Nanobody variants against a Pseudomonas NIPSNAP domain-containing protein

The target is a NIPSNAP domain-containing protein from Pseudomonas.

Target sequence: MITCHVRYVIDPYQLTEFEAYAKAWLDIVERLGGTHHGYFLPSEGASNIAYCLFSFPSLADYESYRHIALTDPQSTALVESLVQKKFIVSYERSFLRPLLP

Starting nanobody, numbered sequentially along the chain: EVQLVESGGGVVQPGGSLRLSCAASGFPSNPYVMYWYRQAAGIERELIASILDPRIISYVDSVKGRFTISRDNSENTMYLQMNSLRAEDTGLYYCAALTIREVGGQEYYLDFYWGQGTLVTVSS

Folding the sequences together gives this model.
Amino acid sequence: MITCHVRYVIDPYQLTEFEAYAKAWLDIVERLGGTHHGYFLPSEGASNIAYCLFSFPSLADYESYRHIALTDPQSTALVESLVQKKFIVSYERSFLRPLLP
Amino acid sequence: EVQLVESGGGVVQPGGSLRLSCAASGFPSNPYVMYWYRQAAGIERELIASILDPRIISYVDSVKGRFTISRDNSENTMYLQMNSLRAEDTGLYYCAALTIREVGGQEYYLDFYWGQGTLVTVSS
Repeated sequence: MITCHVRYVIDPYQLTEFEAYAKAWLDIVERLGGTHHGYFLPSEGASNIAYCLFSFPSLADYESYRHIALTDPQSTALVESLVQKKFIVSYERSFLRPLLP
Repeated sequence: EVQLVESGGGVVQPGGSLRLSCAASGFPSNPYVMYWYRQAAGIERELIASILDPRIISYVDSVKGRFTISRDNSENTMYLQMNSLRAEDTGLYYCAALTIREVGGQEYYLDFYWGQGTLVTVSS
């Protein structure tokens, strides 16, 4: 089991756009064999930082997911919209060993 | 400067074939993913085929079995072989590319590029 942690630098004036993007990815990750643990949006503190966590059985499964996500029409449309509107400025990914109950 | 230039469009009869090309230039490295889109009159542009690696390919159902995407990284060129063409395939065909730029080993930036389009007309 491997968990992908993503830290997003977002445009705080486009939070609604980020939320719609995130909601679509909740469904896409689950459809493509992952377990999504949720998105965590700005509440108190920095207004431009968000996180998500999702898991796959292995890095190989994550790699397969990523390839499909970048070629699938639904997810490609999301990436195109992101690049056009720039509601995500940049992101960082880390791969973590989960310690769950 | 980054450029995507499509060619190979034209007029063809139903059942015919065309081969489209997309020449990529000005990229500091090969684009991560390349795409073919099409746009019929009065309809929004739709993704029809994608290629990430010569082996990682996706098609929409309406073109599966008739269209073949391929990519020659040594020439920075992507192709779309279109067979068994139908009137509904008429439209403007766009090449597109996604790049992912990594800074500091962990921080990622995305860019998406479009070609100018090449017209395909399927008519008798």

All structures here, and all verdicts on whether a mutation strengthens, weakens or maintains binding, are computed rather than measured.

1. The nanobody mutation p.Ile56Tyr, in CDR2, is favored by the calculation over the starting design and gives the new running best. Ile56 rests against target His67, whereas Tyr56 reaches both His67 and Ile68, so the larger ring probably helps by covering more of that helix. Elsewhere, binder Tyr32 gains packing and a hydrogen bond with target His67, and binder Leu98 meets target Leu70, while CDR3 gives up some contact with target Val89 and Tyr91.

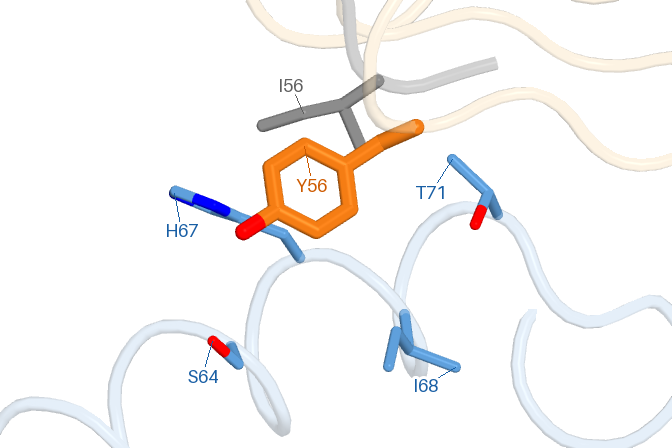
The p.Ile56Tyr site, with the old side chain in gray, the new one in orange, and target Ser64, His67, Ile68 and Thr71 in blue. Dashes in these pictures mark polar contacts in a single prediction; only those that persist from model to model count as bonds in the text.

2. With p.Tyr108His in CDR3, the modelled interface is essentially unchanged, and the running best keeps Tyr108. Tyrosine lies against target strand residues Tyr91 and Arg93, while histidine retains only Tyr91. The extra reach to Arg93 seems to matter little.

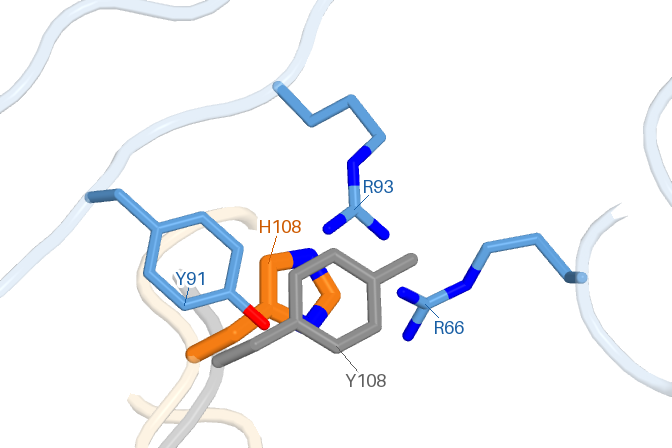
The p.Tyr108His site beside target Arg66, Tyr91 and Arg93.

3. Combining p.Leu52Gln and p.Ser58Tyr in CDR2 with p.Glu107Tyr in CDR3 is disfavored, so none is carried forward. Locally, each looks reasonable: Gln52 adds a hydrogen bond to target His67, Tyr58 extends from target Thr71 to Pro73, and Tyr107 settles against target Glu92. However, binder Tyr32 loses its hold on target His67, and binder Leu47 leaves target Thr76. Those losses may outweigh the gains, though no single mutation can be blamed.

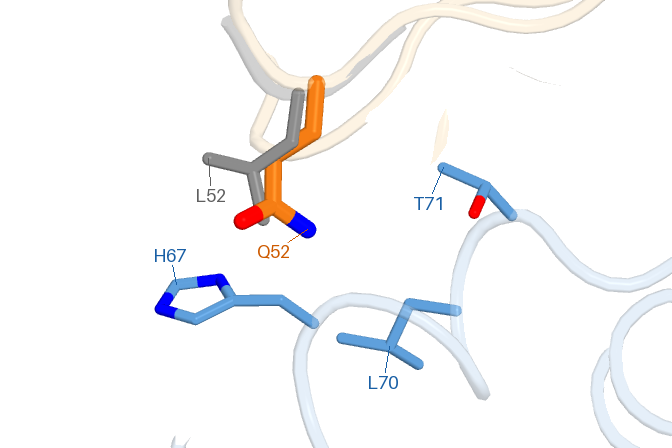
The p.Leu52Gln site with target His67, Leu70 and Thr71.

4. With p.Ser58Ala in CDR2, the modelled interface improves, and this mutant becomes the running best. Both side chains sit against target Thr71, and framework Val60 of the binder now touches target Pro73. Serine's hydrogen bond to the Thr71 backbone, seen in the starting design, is already absent before this mutation, so removing the hydroxyl plausibly costs little and allows a closer fit.

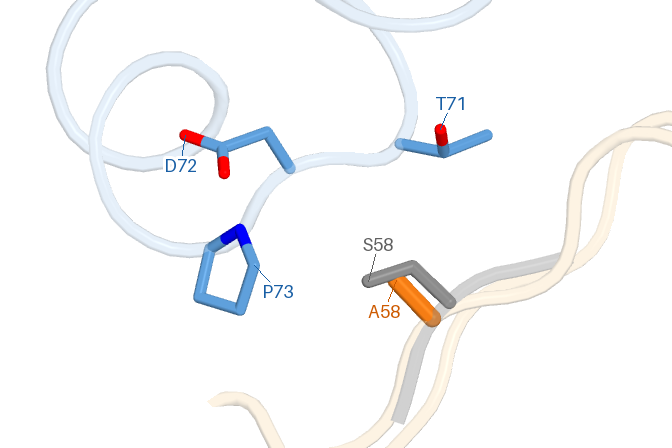
The p.Ser58Ala site next to target Thr71, Asp72 and Pro73.

5. The CDR3 mutation p.Leu98Trp is strongly disfavored, and Leu98 stays. Leucine contacts target Leu70, while tryptophan lies against target Val79 and Val83 instead. Binder Tyr32 loses its hydrogen bond to target His67 and its packing with Leu70. New contacts, including a salt bridge from binder Glu107 to target Arg66, do not compensate. The indole may be too bulky to fit without disturbing its neighbors.

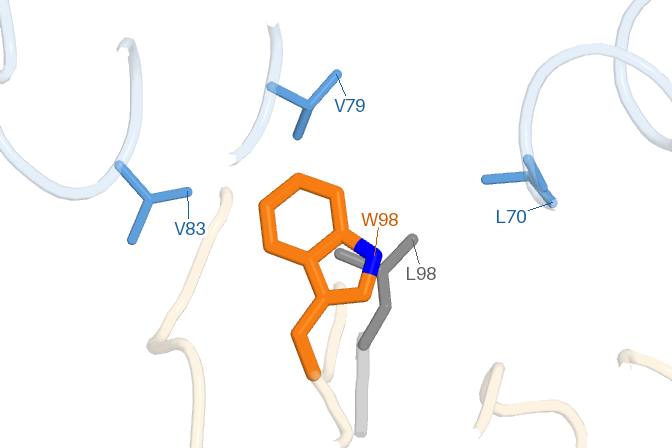
The p.Leu98Trp site among target Leu70, Val79 and Val83.

6. Introducing p.Ser50Glu in CDR2 makes the modelled interface deteriorate sharply, so the running best stands. Ser50 nestles against target Thr71 and hydrogen bonds to its backbone. The mutant cannot be placed reliably on the target, leaving its contacts unknown. A likely explanation is that a long, charged side chain cannot replace a small hydroxyl so close to the target backbone.

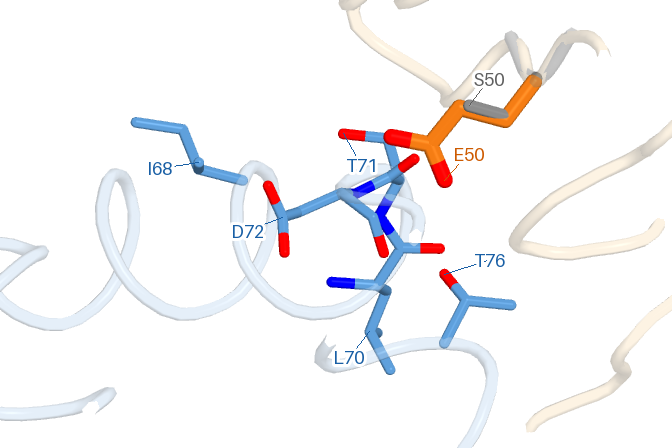
The p.Ser50Glu mutant laid onto the earlier design's pose, with target Ile68, Leu70, Thr71, Asp72 and Thr76.

7. In CDR1, p.Pro31Asp is favored by the calculation and joins the running best. Neither residue makes a lasting contact with the target, so the effect appears indirect, perhaps through releasing proline's constraint on the loop. Binder Val33 and Ile100 take over from Tyr32 and Leu98 against target Leu70. Leu98 shifts to target Val79, and Tyr32 drops its hydrogen bond to target His67.

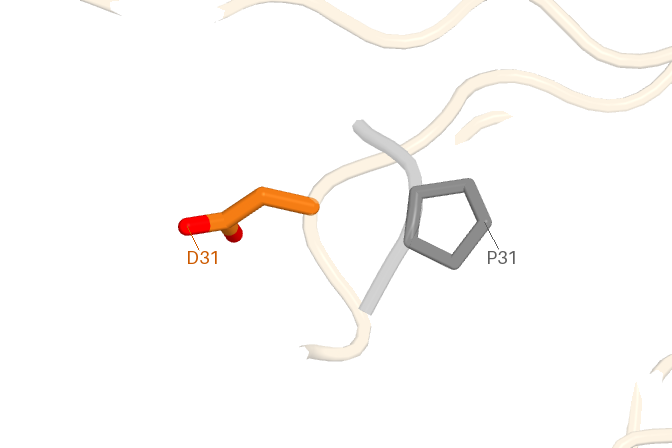
The p.Pro31Asp site, with no target residue near enough to be drawn.

8. With p.Phe112Ile in CDR3, the modelled interface deteriorates, and Phe112 is retained. Both residues contact target Glu80 and Val83, although binder Gln106 loses its hydrogen bond to the backbone of target Arg93. The local contacts do not explain the result, but a flat ring may suit this helix surface better than a branched side chain.

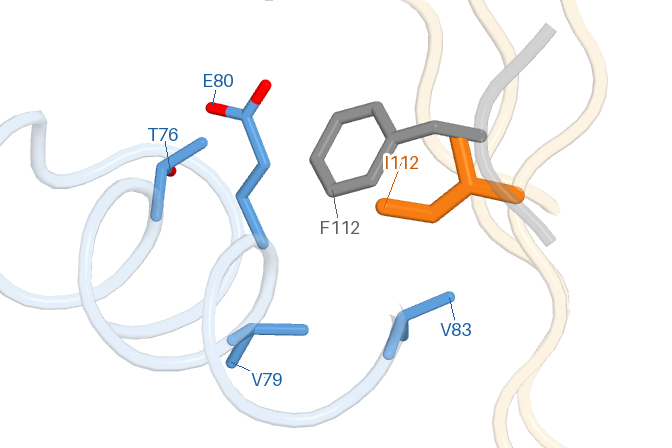
The p.Phe112Ile site facing target Thr76, Val79, Glu80 and Val83.

9. A mutant spanning all three CDRs, with p.Tyr35Leu, p.Ala58Val and p.Phe112Trp, is heavily disfavored and is set aside. It yields no dependable binding pose. In the running best, Tyr35 hydrogen bonds to the backbone of target Leu70 and leans on Thr76, Ala58 meets target Thr71, and Phe112 covers target Glu80 and Val83. Leucine cannot supply tyrosine's hydrogen bond, which is a plausible cause, but added bulk at either other position could contribute.

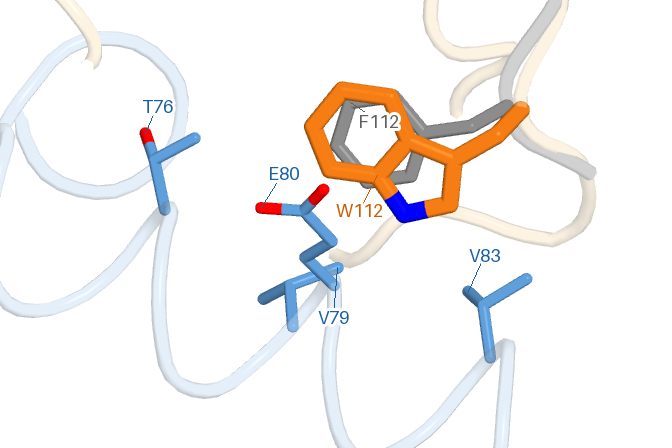
The p.Phe112Trp site, with the mutant laid onto the earlier design's pose beside target Thr76, Val79, Glu80 and Val83.

10. Together, p.Ala58Asn in CDR2 and p.Glu107Leu and p.Asp111Gly in CDR3 are favored, and all three enter the running best. Asn58 still contacts target Thr71, and Gly111, like the aspartate, only grazes target Val83. Leu107 keeps a backbone hydrogen bond to target Tyr91 but trades glutamate's salt bridges with target Arg66 and Arg93 for packing against Arg66 and Leu70. Arg66 gains a salt bridge with binder Glu102 and a hydrogen bond with the backbone of binder Gly105. Some contacts disappear, including the hydrogen bond from binder Tyr37 to target Glu80. A better seated CDR3 could explain the gain, but the credit cannot be divided among the mutations.

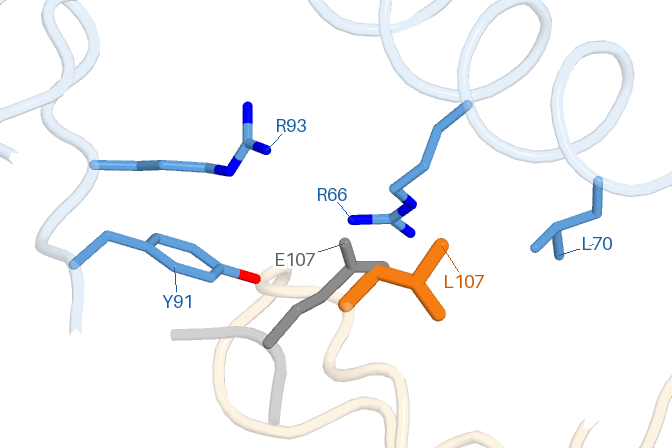
The p.Glu107Leu site with target Arg66, Leu70, Tyr91 and Arg93.

11. The CDR3 mutation p.Ile100Phe comes out neutral, so Ile100 remains. Either side chain rests on target Leu70, but in the mutant, binder Tyr109 loses contact with that same leucine. The larger ring appears to redistribute hydrophobic packing without adding to it.

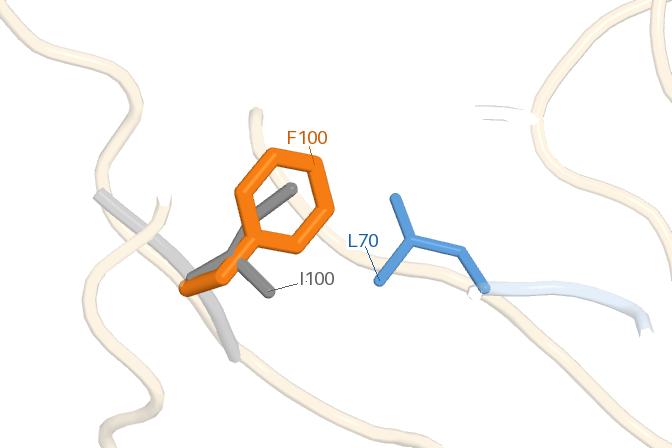
The p.Ile100Phe site beside target Leu70.

12. When p.Tyr35Ser in CDR1 accompanies p.Leu107Ile and p.Phe112Gly in CDR3, the modelled interface deteriorates severely, and the running best is kept. No trustworthy pose emerges, so only the old contacts offer clues. Serine is probably too short to reproduce Tyr35's bond to the backbone of target Leu70, and glycine removes the ring lying on target Thr76 and Glu80. Isoleucine also changes the shape presented to target Arg66 and Leu70. These effects cannot be separated here.

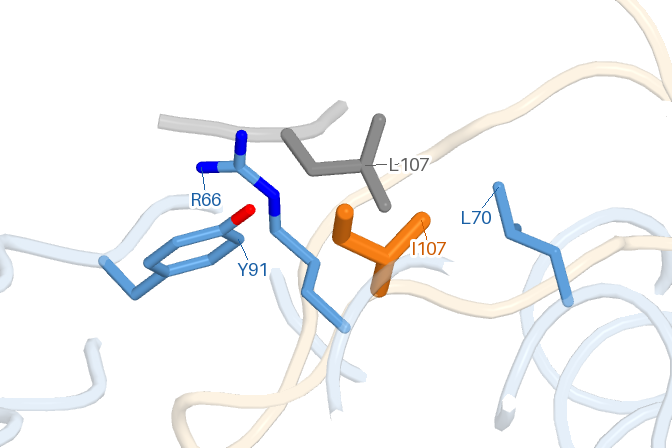
The p.Leu107Ile site, with the mutant laid onto the earlier design's pose near target Arg66, Leu70 and Tyr91.

13. The mutant carrying p.Tyr32Arg, p.Asn58Gly and p.Leu110Glu, one in each CDR, is disfavored by the calculation and goes no further. Position 32 has no stable target contact before or after, and position 110 only brushes target Val83 in both. Gly58 largely gives up asparagine's packing with target Thr71, and binder Trp114 loses its hydrogen bond to target Glu80. Either loss could matter, as could the new charges.

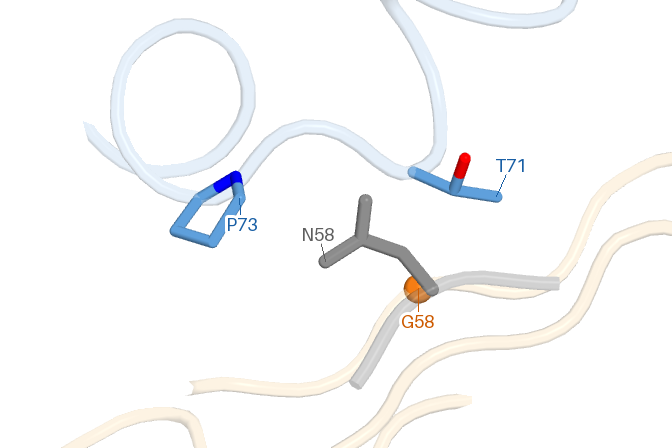
The p.Asn58Gly site with target Thr71 and Pro73.

14. With p.Tyr35Gln in CDR1 plus p.Gln106Tyr and p.Phe112Tyr in CDR3, the modelled interface deteriorates, and none is adopted. Gln35 lacks the hydrogen bond to the backbone of target Leu70 and scarcely reaches Thr76. Tyr106 moves its packing and hydrogen bonding from target Arg93 to Glu92, while Tyr112 keeps target Glu80 but exchanges Thr76 for Val79 and Val83. Binder Glu102 gains contacts with target Tyr91 and Arg93, but other CDR3 contacts with target Arg66 and Leu70 vanish. A looser fit around Leu70 is one possible reading of the combined result.

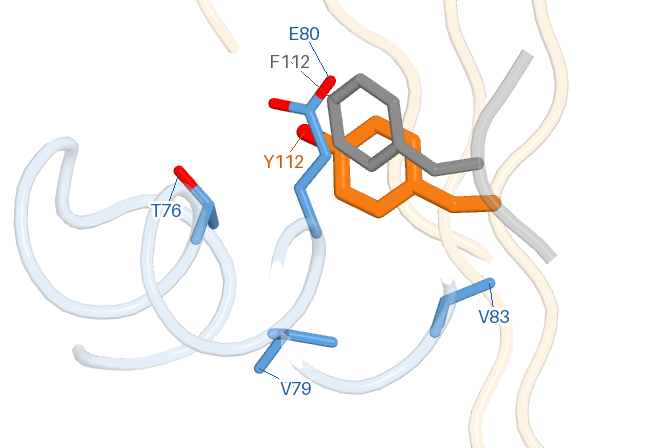
The p.Phe112Tyr site alongside target Thr76, Val79, Glu80 and Val83.

15. On its own, p.Phe112His in CDR3 is disfavored, leaving the running best as it is. Histidine holds on to target Glu80 but not Thr76. Further along the loop, binder Gly105, Leu107 and Tyr108 lose contacts with target Arg66, Leu70 and Tyr91, respectively. Taken with the isoleucine result, this suggests that phenylalanine's combination of size, flatness and hydrophobicity helps position CDR3.

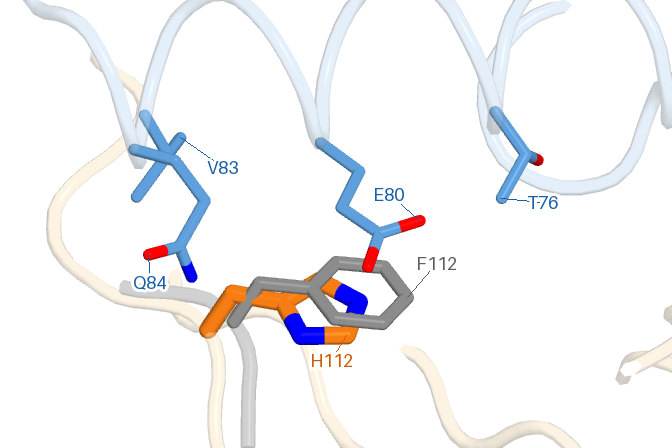
The p.Phe112His site with target Thr76, Glu80, Val83 and Gln84.

16. In CDR2, p.Leu52Tyr leaves the modelled interface about level, and Leu52 is kept. Tyrosine preserves the contact with target His67 and adds Leu70, while binder Tyr109 loses its own contact with Leu70. The gain and loss may simply cancel.

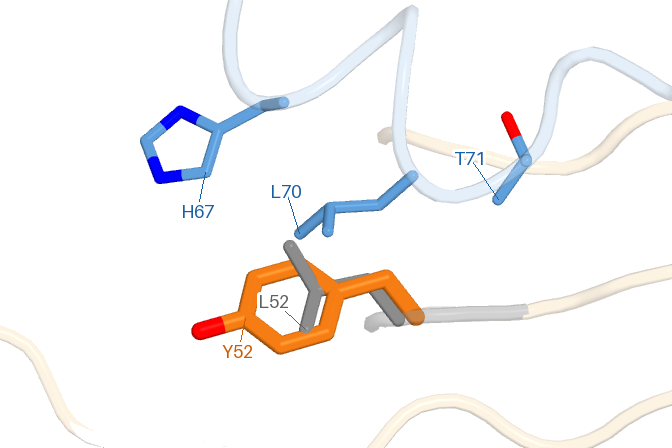
The p.Leu52Tyr site near target His67, Leu70 and Thr71.

The best design overall is mutant 10, which the calculation strongly favors over the start. Relative to that sequence, it carries p.Pro31Asp, p.Ile56Tyr, p.Ser58Asn, p.Glu107Leu and p.Asp111Gly.

Final nanobody: EVQLVESGGGVVQPGGSLRLSCAASGFPSNDYVMYWYRQAAGIERELIASILDPRYINYVDSVKGRFTISRDNSENTMYLQMNSLRAEDTGLYYCAALTIREVGGQLYYLGFYWGQGTLVTVSS

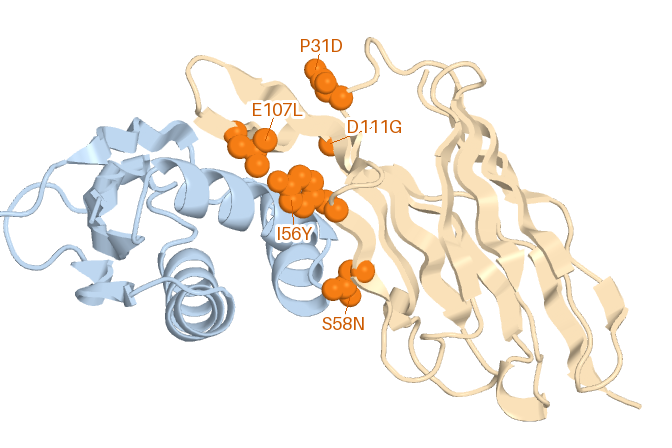
The whole final complex, with the target in pale blue, the binder in pale orange, and side chains that differ from the start as orange spheres.

Against this target, the predictions favor hydrophobic coverage of the helical surface, anchored by hydrogen bonds to its backbone. Binder Tyr35 and Ser50 supply those bonds at target Leu70 and Thr71. Binder Val33, Ile100, Leu107 and Tyr109 surround Leu70, while Leu52 and an aromatic Tyr56 cover target His67. On the neighboring helix, binder Leu47, Leu98, Phe112 and Trp114 span target Pro73 to Glu80. CDR3 also pairs Glu102 with target Arg66 and reaches target Tyr91 and Arg93 through binder residues 106 to 108.

On the binder, the predictions favor aspartate over proline at 31 and a modest side chain at 58, either alanine or, in combination, asparagine. They tolerate Tyr52, Phe100 and His108 without rewarding them. They argue against glutamate at 50, tryptophan at 98, and isoleucine or histidine in place of Phe112. They also favor keeping Tyr35, since every mutant lacking it fares worse, although each of those carries other mutations too.